A glutamine in one of the target's helices sits amid the mostly hydrophobic side chains of this site, offering a polar amide to whatever lies over them. The target is a LuxR-family regulatory protein from an unclassified Paenibacillus, possibly just one domain of it, and the binder is a nanobody. Nothing here rests on a binding experiment: every structure and every outcome is a prediction.

Target sequence: MLPLISDSLGLTERENEVISGILRGFSNKEMAQALFASPYTVQDHLKSIFLKTGLNSRRELIWQLHIKYSLNS

Starting nanobody: QVQLQESGGGLVQPGGSLRLSCAASGFPVEYLRMGWFRQAPGKEREFVAASPSRGGPPNYADSVKGRFTISTDNAKNTVYLQMNSLNSGDTAVYYCAAGPFLFTNFRNEKTIDYWGQGTQVTVSS

Predicted structure:
């Protein structure tokens, strides 16, 4: 089960759905299909996510998850 | 393993200043939401300050706005709390708090994954 994404970052519901897809390992194409959107729409969401979070890549988003679970020694 | 170590606490006169430090190990602070809570004897732990998660403004409790400033030194992997114009109401154990910024909301203490051991700040009356 994925942790709840902080509401202090100003992310929209759609942006939260895109982040969750990335954390589950979905490609942009798979997310577009799941969200009934174009791959270009998913990419626009990713640009917004990166601006709001200050992260620069899918890997950095995934790293947030790793930081959380490395605390549960 | 990530650890937080506070320092800089002590005894200070009213109107005086202290700077608290919190050194983090194990992960770069630039990927963490960092902040400070405090707990006076017989009271619940309360929020004091939170660093910006990624370029947003810092957050402060109303009781410390204008007097306290949070800052971060990424090269030293350390967050600071500059405390000015101290009064007896600031006497407490101060705890450094942290978690990955994507999942950490300082309005909900239960989302915070890391806590330091605390440093005592005492403002003599």
């Amino acid at each position: 089960m994925l942790p709840l994404i902080s509401d202090s970052l100003g992310l929209t519901e759609r942006e939260n759905e895109v982040i969750s897809g990335i954390l589950r390992g979905f490609s942009n194409k798979e997310m577009a299909q799941a969200l009934f959107a174009s791959p270009y729409t998913v990419q626009d969401h990713l640009k917004s996510i990166f601006l709001k979070t200050g992260l620069n890549s899918r890997r950095e988003l995934i790293w947030q998850l790793h930081i959380k679970y490395s605390l549960n020694s | 393993q990530v650890q937080l170590q506070e320092s800089g606490g002590g005894l200070v006169q009213p109107g005086g200043s202290l700077r608290l430090s919190c050194a983090a190990s194990g992960f770069p602070v630039e990927y963490l939401r960092m902040g400070w809570f405090r707990q006076a004897p017989g009271k619940e732990r309360e929020f004091v300050a939170a660093s910006p998660s990624r370029g947003g403004p810092p957050n402060y409790a109303d009781s410390v706005k204008g007097r306290f400033t949070i800052s971060t030194d990424n090269a030293k992997n350390t967050v600071y709390l500059q405390m000015n114009s101290l009064n007896s109401g600031d006497t407490a154990v101060y705890y450094c708090a942290a978690g990955p910024f994507l999942f950490t909301n300082f309005r909900n203490e239960k989302t915070i994954d890391y806590w330091g051991q605390g440093t005592q700040v005492t403002v003599s009356s």

Numbering runs sequentially along each chain, with no antibody scheme. The glutamine is the target's Q64, and it hydrogen-bonds to the nanobody's backbone in CDR1 and CDR3. Each step makes substitutions in the parent sequence, meaning the best nanobody so far, and is judged against it.

The first step, P100V+D113F in CDR3, is predicted to be very harmful. In the parent, P100 rests against the target's Q64, I67 and K68, while D113 forms a salt bridge with that lysine. The variant cannot be placed reliably, so its contacts are unknown. Losing the charge pair or the stiffness of proline could each be responsible.

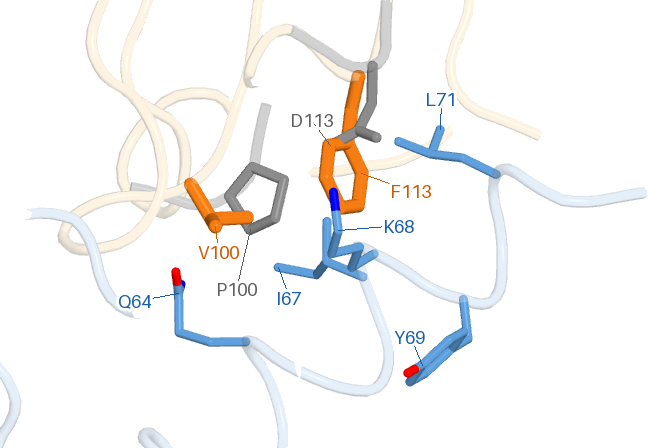
P100V+D113F overlaid on the earlier pose near target Q64, I67 and K68, with old side chains gray, new ones orange and target residues blue. In every panel, a dashed line is a polar contact in that particular model; the text goes by what most predictions agree on, which may be fewer bonds.

Y31N, in CDR1, comes out behind in the prediction. The tyrosine covers the target's L55 and W63 and hydrogen-bonds to E60, with its backbone bonded to Q64. With asparagine the binding mode becomes uncertain, probably because a short polar side chain cannot cover the same surface.

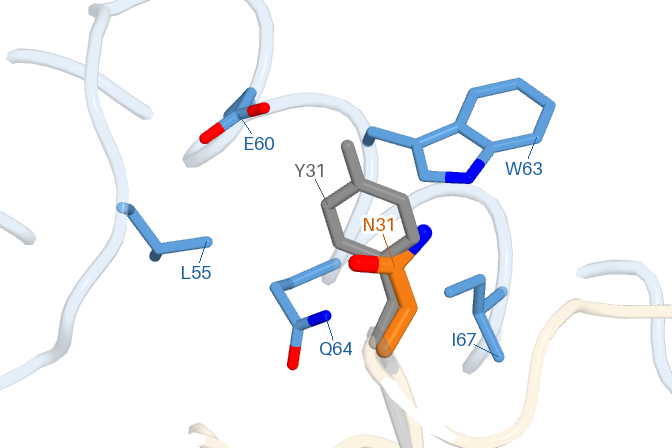
Y31N beside target L55, E60, W63 and Q64.

L102F+F103K is computed to be strongly unfavorable. These CDR3 residues fill much of the site: L102 lies against target I5, I19 and Q64, and F103 among P3, I5, L23, Q64, L65 and K68. No dependable complex emerges. A lysine seems ill-suited to such greasy surroundings, with another lysine nearby, but the extra bulk at 102 may also count.

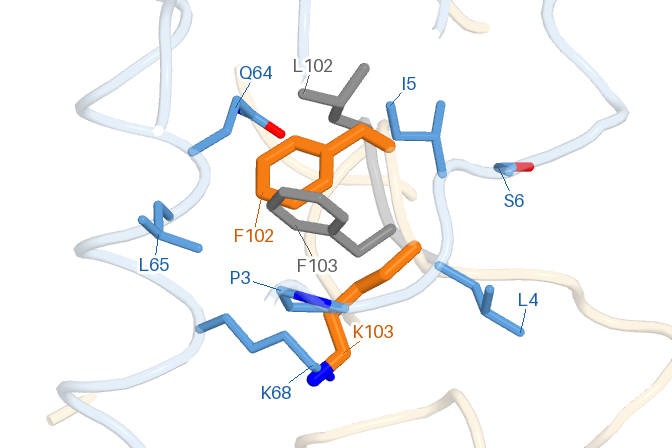
L102F+F103K superposed on the earlier pose, with target P3, I5, Q64, L65 and K68.

By the score, R54L+F103Y is far inferior. The CDR2 arginine hydrogen-bonds to the backbone of target T53 and G54, which a leucine side chain cannot do, and tyrosine brings a hydroxyl to the largely nonpolar pocket around binder F103. Either could explain why the model finds no convincing arrangement.

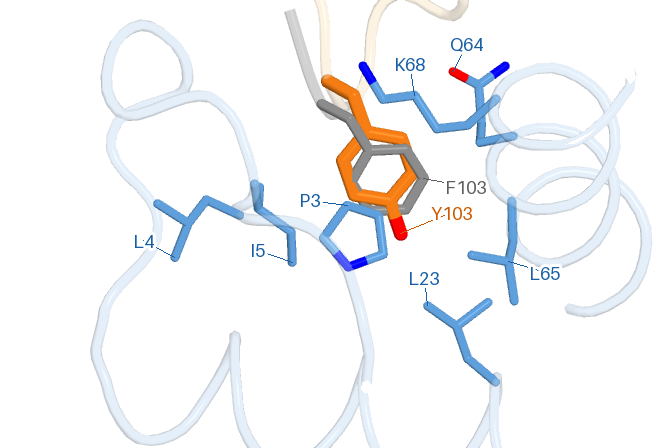
F103Y among target P3, I5, L23, L65 and K68.

F27W+R54Y+P100I+F103Y falls far behind in the prediction. In CDR1, F27 normally leans on the target's W63 and I67. Enlarging it comes together with replacing the arginine, the proline and the pocket phenylalanine, so all three CDRs are disturbed. The placement is unreliable, and the blame cannot be divided.

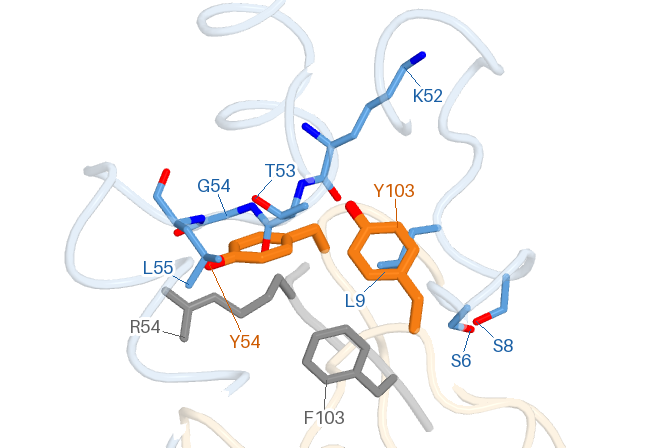
F103Y and R54Y set on the earlier pose, with target S8, L9, T53 and G54.

F101H+Y114L, both in CDR3, is computed to be unfavorable. F101 sits against target L9, T53, L55 and Q64, and Y114 meets the target's L71. Histidine keeps a ring but is more polar, plausibly a poor match for a patch lined with leucines. With the pose unresolved, the smaller residue at 114 remains a suspect too.

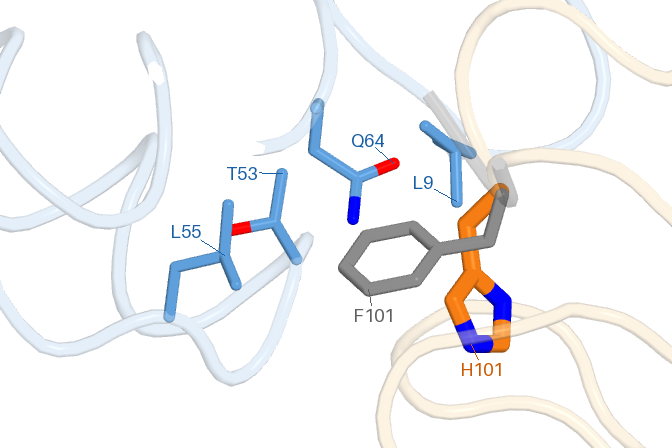
F101H laid over the earlier pose beside target L9, T53, L55 and Q64.

The prediction for L32N+D113W is that it is very harmful. L32, in CDR1, only grazes the target's I67, whereas D113 supplies the salt bridge to K68. Again an aromatic replaces that aspartate and the complex is poorly defined. This suggests the charge matters, although it has not been changed alone.

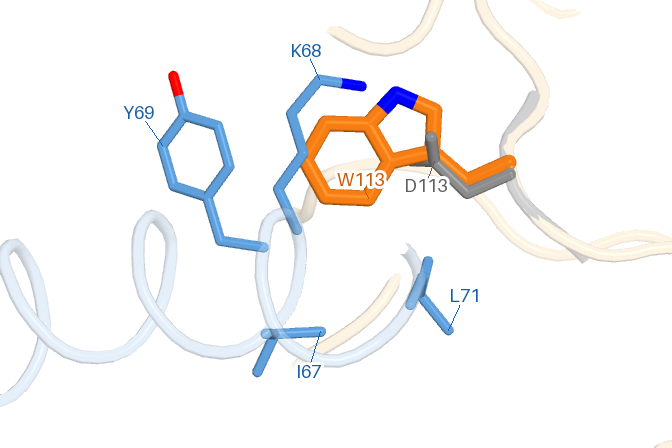
D113W on the earlier pose near target I67, K68 and L71.

L102F by itself is far inferior by the score. Besides its side-chain contacts, the leucine makes backbone hydrogen bonds to the target's Q64 and to the main chain of S6. Phenylalanine is hydrophobic too, yet leaves no trustworthy pose. The likely problem is shape: a broad ring may not fit by I5 and I19 while the backbone stays in register.

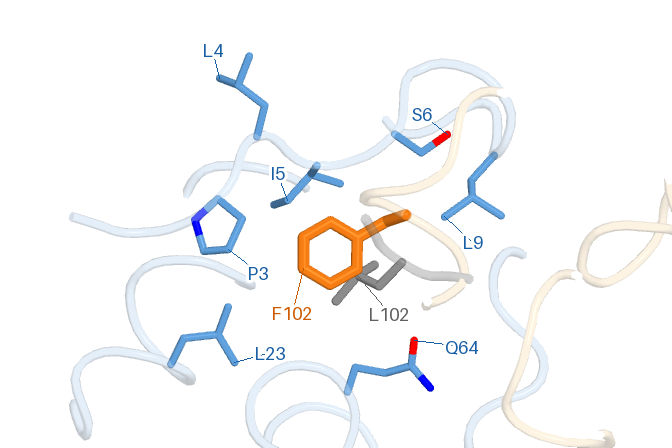
L102F overlaid on the earlier pose, with target I5, S6, L9 and Q64.

R54K+F101N+F103D+R107Y comes out behind in the prediction. It makes two hydrophobic CDR3 residues polar, shortens the CDR2 arginine to lysine and gives up the salt bridge from R107 to the target's D7. The nanobody has no settled position. The parent's contacts do not explain why this loses less than some milder changes.

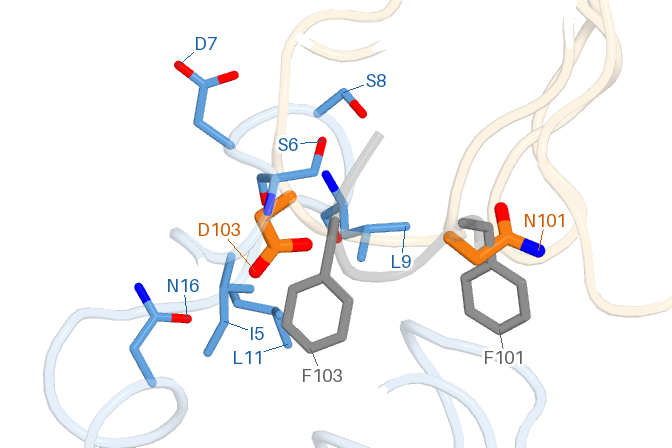
F103D and F101N superposed on the earlier pose near target I5, S6, D7 and L9.

P28T+V29I+Y31N+F101L is predicted to be very harmful, and the model cannot say where the variant sits. In the parent, P28 just brushes the target's W63 and V29 makes no lasting contact, though both may shape CDR1. Y31N has already lost alone, so the result says little about its companions.

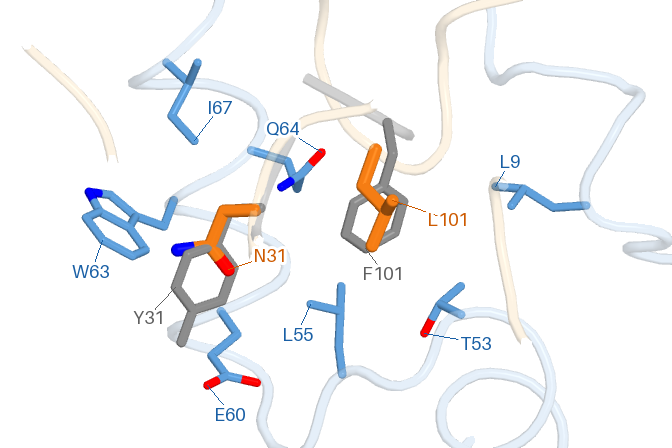
Y31N and F101L with target L9, L55, E60, W63 and Q64.

F101Q is computed to be strongly unfavorable. It swaps the ring against target L9 and L55 for a flexible amide, and the docking becomes uncertain. Since nothing else changes, this is more direct evidence that the patch prefers a nonpolar partner.

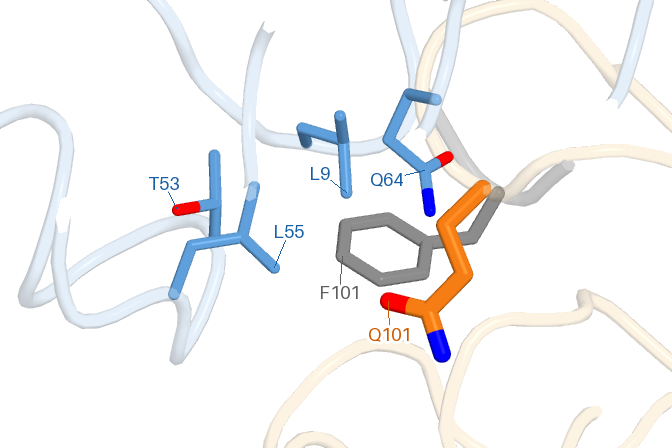
F101Q set on the earlier pose beside target L9, T53, L55 and Q64.

T111N, in CDR3, is superior by the score and joins the parent sequence. Threonine and asparagine alike make only glancing contact with the target's K68, so the local contacts do not explain the gain. Elsewhere, binder L32 now settles against target I67, which may reflect a small adjustment of the loops.

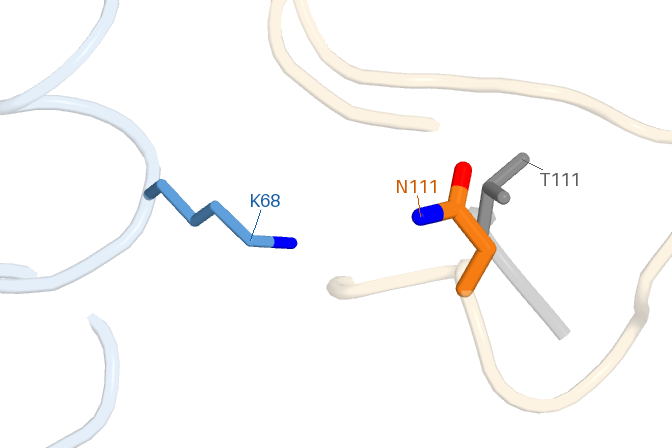
T111N next to target K68.

L102S lands far behind in the prediction, without a credible pose. Serine can in principle make the same backbone hydrogen bonds as leucine, but it cannot fill the space by target I5 and I19. Taken with L102F, this suggests a pocket that needs filling and has little room to spare.

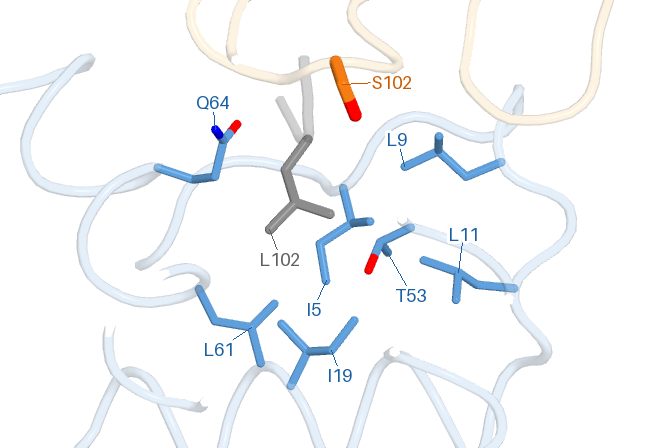
L102S laid over the earlier pose among target I5, I19, L61 and Q64.

R33L+P100N+F101Y+Y114M is far inferior by the score. R33, in CDR1, only skims the target's S8, while Y114 in this parent hydrogen-bonds to the backbone of I67 and touches L71. Methionine lacks that hydroxyl, and positions 100 and 101 both gain polar groups near hydrophobic target residues. No clear complex is available to separate these effects.

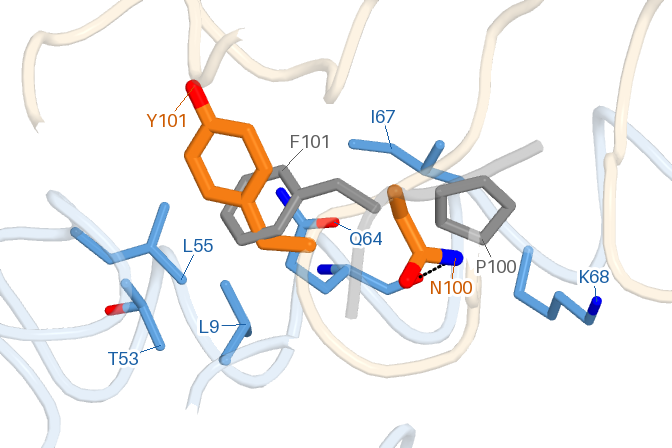
F101Y and P100N with target L9, L55, Q64, I67 and K68.

Y31W+G55A+G56L+F101L is predicted to be very helpful, and all of it is carried forward. W31 gives up the tyrosine's hydrogen bond to target E60 but spreads across L55, E60, W63 and I67. In CDR2, where the glycines had no stable contacts, A55 reaches target K52 and L56 reaches S8 and L9. Binder L101 still meets target L9, T53 and L55, and both 31 and 101 keep their backbone bonds to Q64.

Nearby, binder D113 now nestles against K68, while R54 loses its packing with target T53 and its bond to the G54 backbone. Broader nonpolar coverage is a reasonable explanation for the gain, but no one substitution can take the credit. F101L, seen earlier in a losing combination, is evidently tolerated in this one.

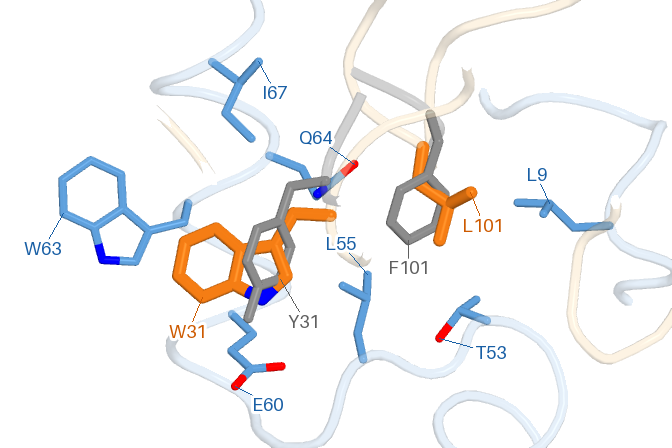
Y31W and F101L against target L9, L55, E60, W63 and I67.

W31S+T104P is computed to be strongly unfavorable, with no reliable placement. Serine removes the indole's broad contact. In CDR3, T104 hydrogen-bonds through its backbone to the target's S6, and proline, which lacks an amide hydrogen and restricts the chain, could disrupt that geometry.

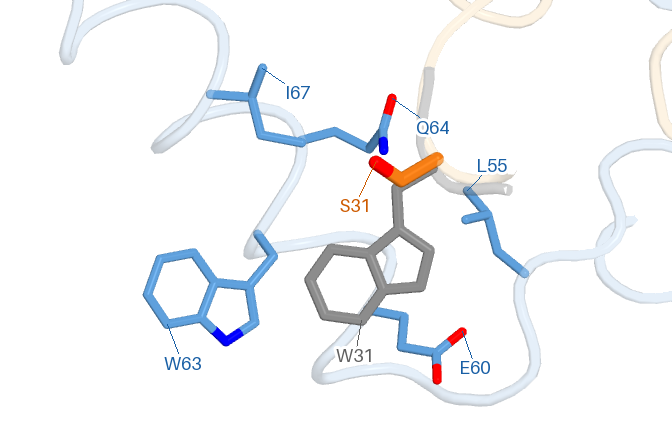
W31S superposed on the earlier pose near target L55, E60, W63 and I67.

W31S+K110S is inferior by the score. Here the pose holds: S31 keeps the backbone bond to target Q64 but loses the contacts with L55, E60, W63 and I67. Position 110, in CDR3, stays off the target either way, and a new contact from binder Q1 to target N72 does not compensate. The missing ring is the likeliest cause, and the steeper loss with T104P hints at an added cost from proline.

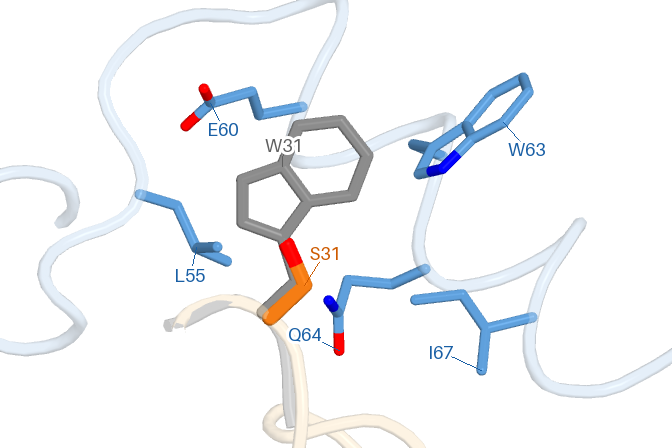
W31S facing target L55, E60, W63, Q64 and I67.

L102Y is predicted to be very harmful. In this parent the leucine is enclosed by target I5, I19, L61 and Q64, and with tyrosine the model loses confidence in the complex. As with phenylalanine, the ring is probably too bulky, and now there is a hydroxyl to accommodate as well.

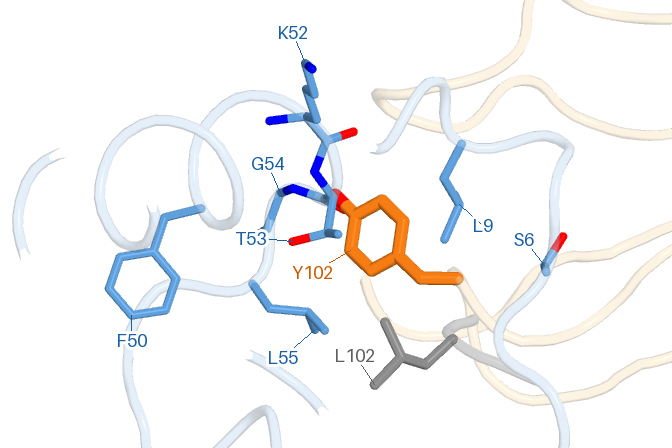
L102Y overlaid on the earlier pose, with target S6, L9, F50 and T53.

P52G+S53T, in CDR2, comes out ahead in the prediction and is kept. The serine made only faint contact with target S8, L9 and K52, whereas the threonine hydrogen-bonds to the S8 backbone and lies against L9. Position 52 has no persistent contact before or after. Glycine may free the loop to seat the threonine, but their contributions are not separated.

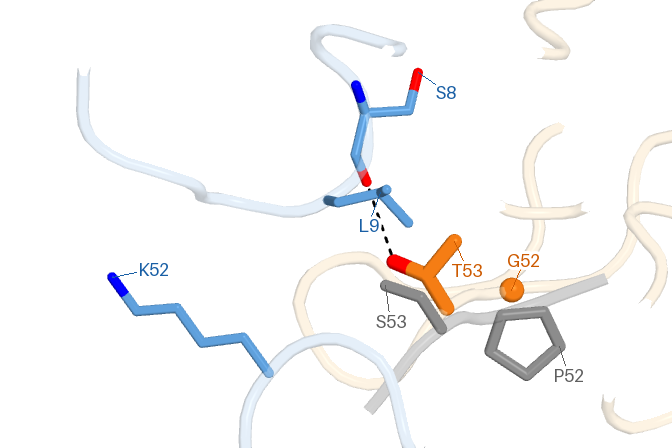
S53T and P52G near target S8, L9 and K52.

That makes the best design of the run Y31W+P52G+S53T+G55A+G56L+F101L+T111N relative to the start. It comes out far ahead of the starting nanobody in the prediction, with a confidently modelled interface. In it, binder A55 rests against target L9, and R54 hydrogen-bonds to the backbone of target L51.

Final nanobody: QVQLQESGGGLVQPGGSLRLSCAASGFPVEWLRMGWFRQAPGKEREFVAASGTRALPPNYADSVKGRFTISTDNAKNTVYLQMNSLNSGDTAVYYCAAGPLLFTNFRNEKNIDYWGQGTQVTVSS

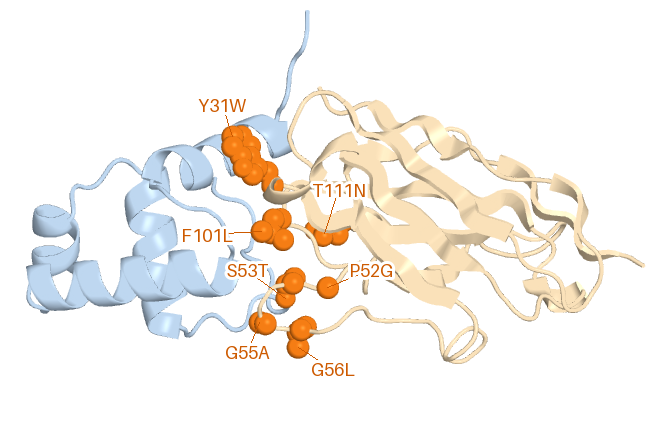
The whole final complex, with the target pale blue, the binder pale orange and the side chains that differ from the start as orange spheres.

For this target, the predictions favor a hydrophobic CDR3 stretch held by backbone hydrogen bonds to the target's Q64 and S6. Binder position 102 is the most clearly constrained: leucine suits it, while serine and aromatic rings fare badly. Position 101 favors a nonpolar side chain, leucine or phenylalanine, over target L9 and L55. Phenylalanine at 103 fills the neighboring pocket, and every variant replacing it loses, although always with other changes present.

Around that core, the predictions favor a large aromatic at binder position 31 over target L55 and W63, with tryptophan in the best design, and CDR2 side chains that reach target S8 and L9. On weaker evidence from combined substitutions, they support keeping binder P100 and the salt bridges from D113 to target K68 and from R107 to target D7. The things to avoid are small polar residues at 31, polar or charged groups at 101 to 103, extra bulk at 102, and probably proline at 104.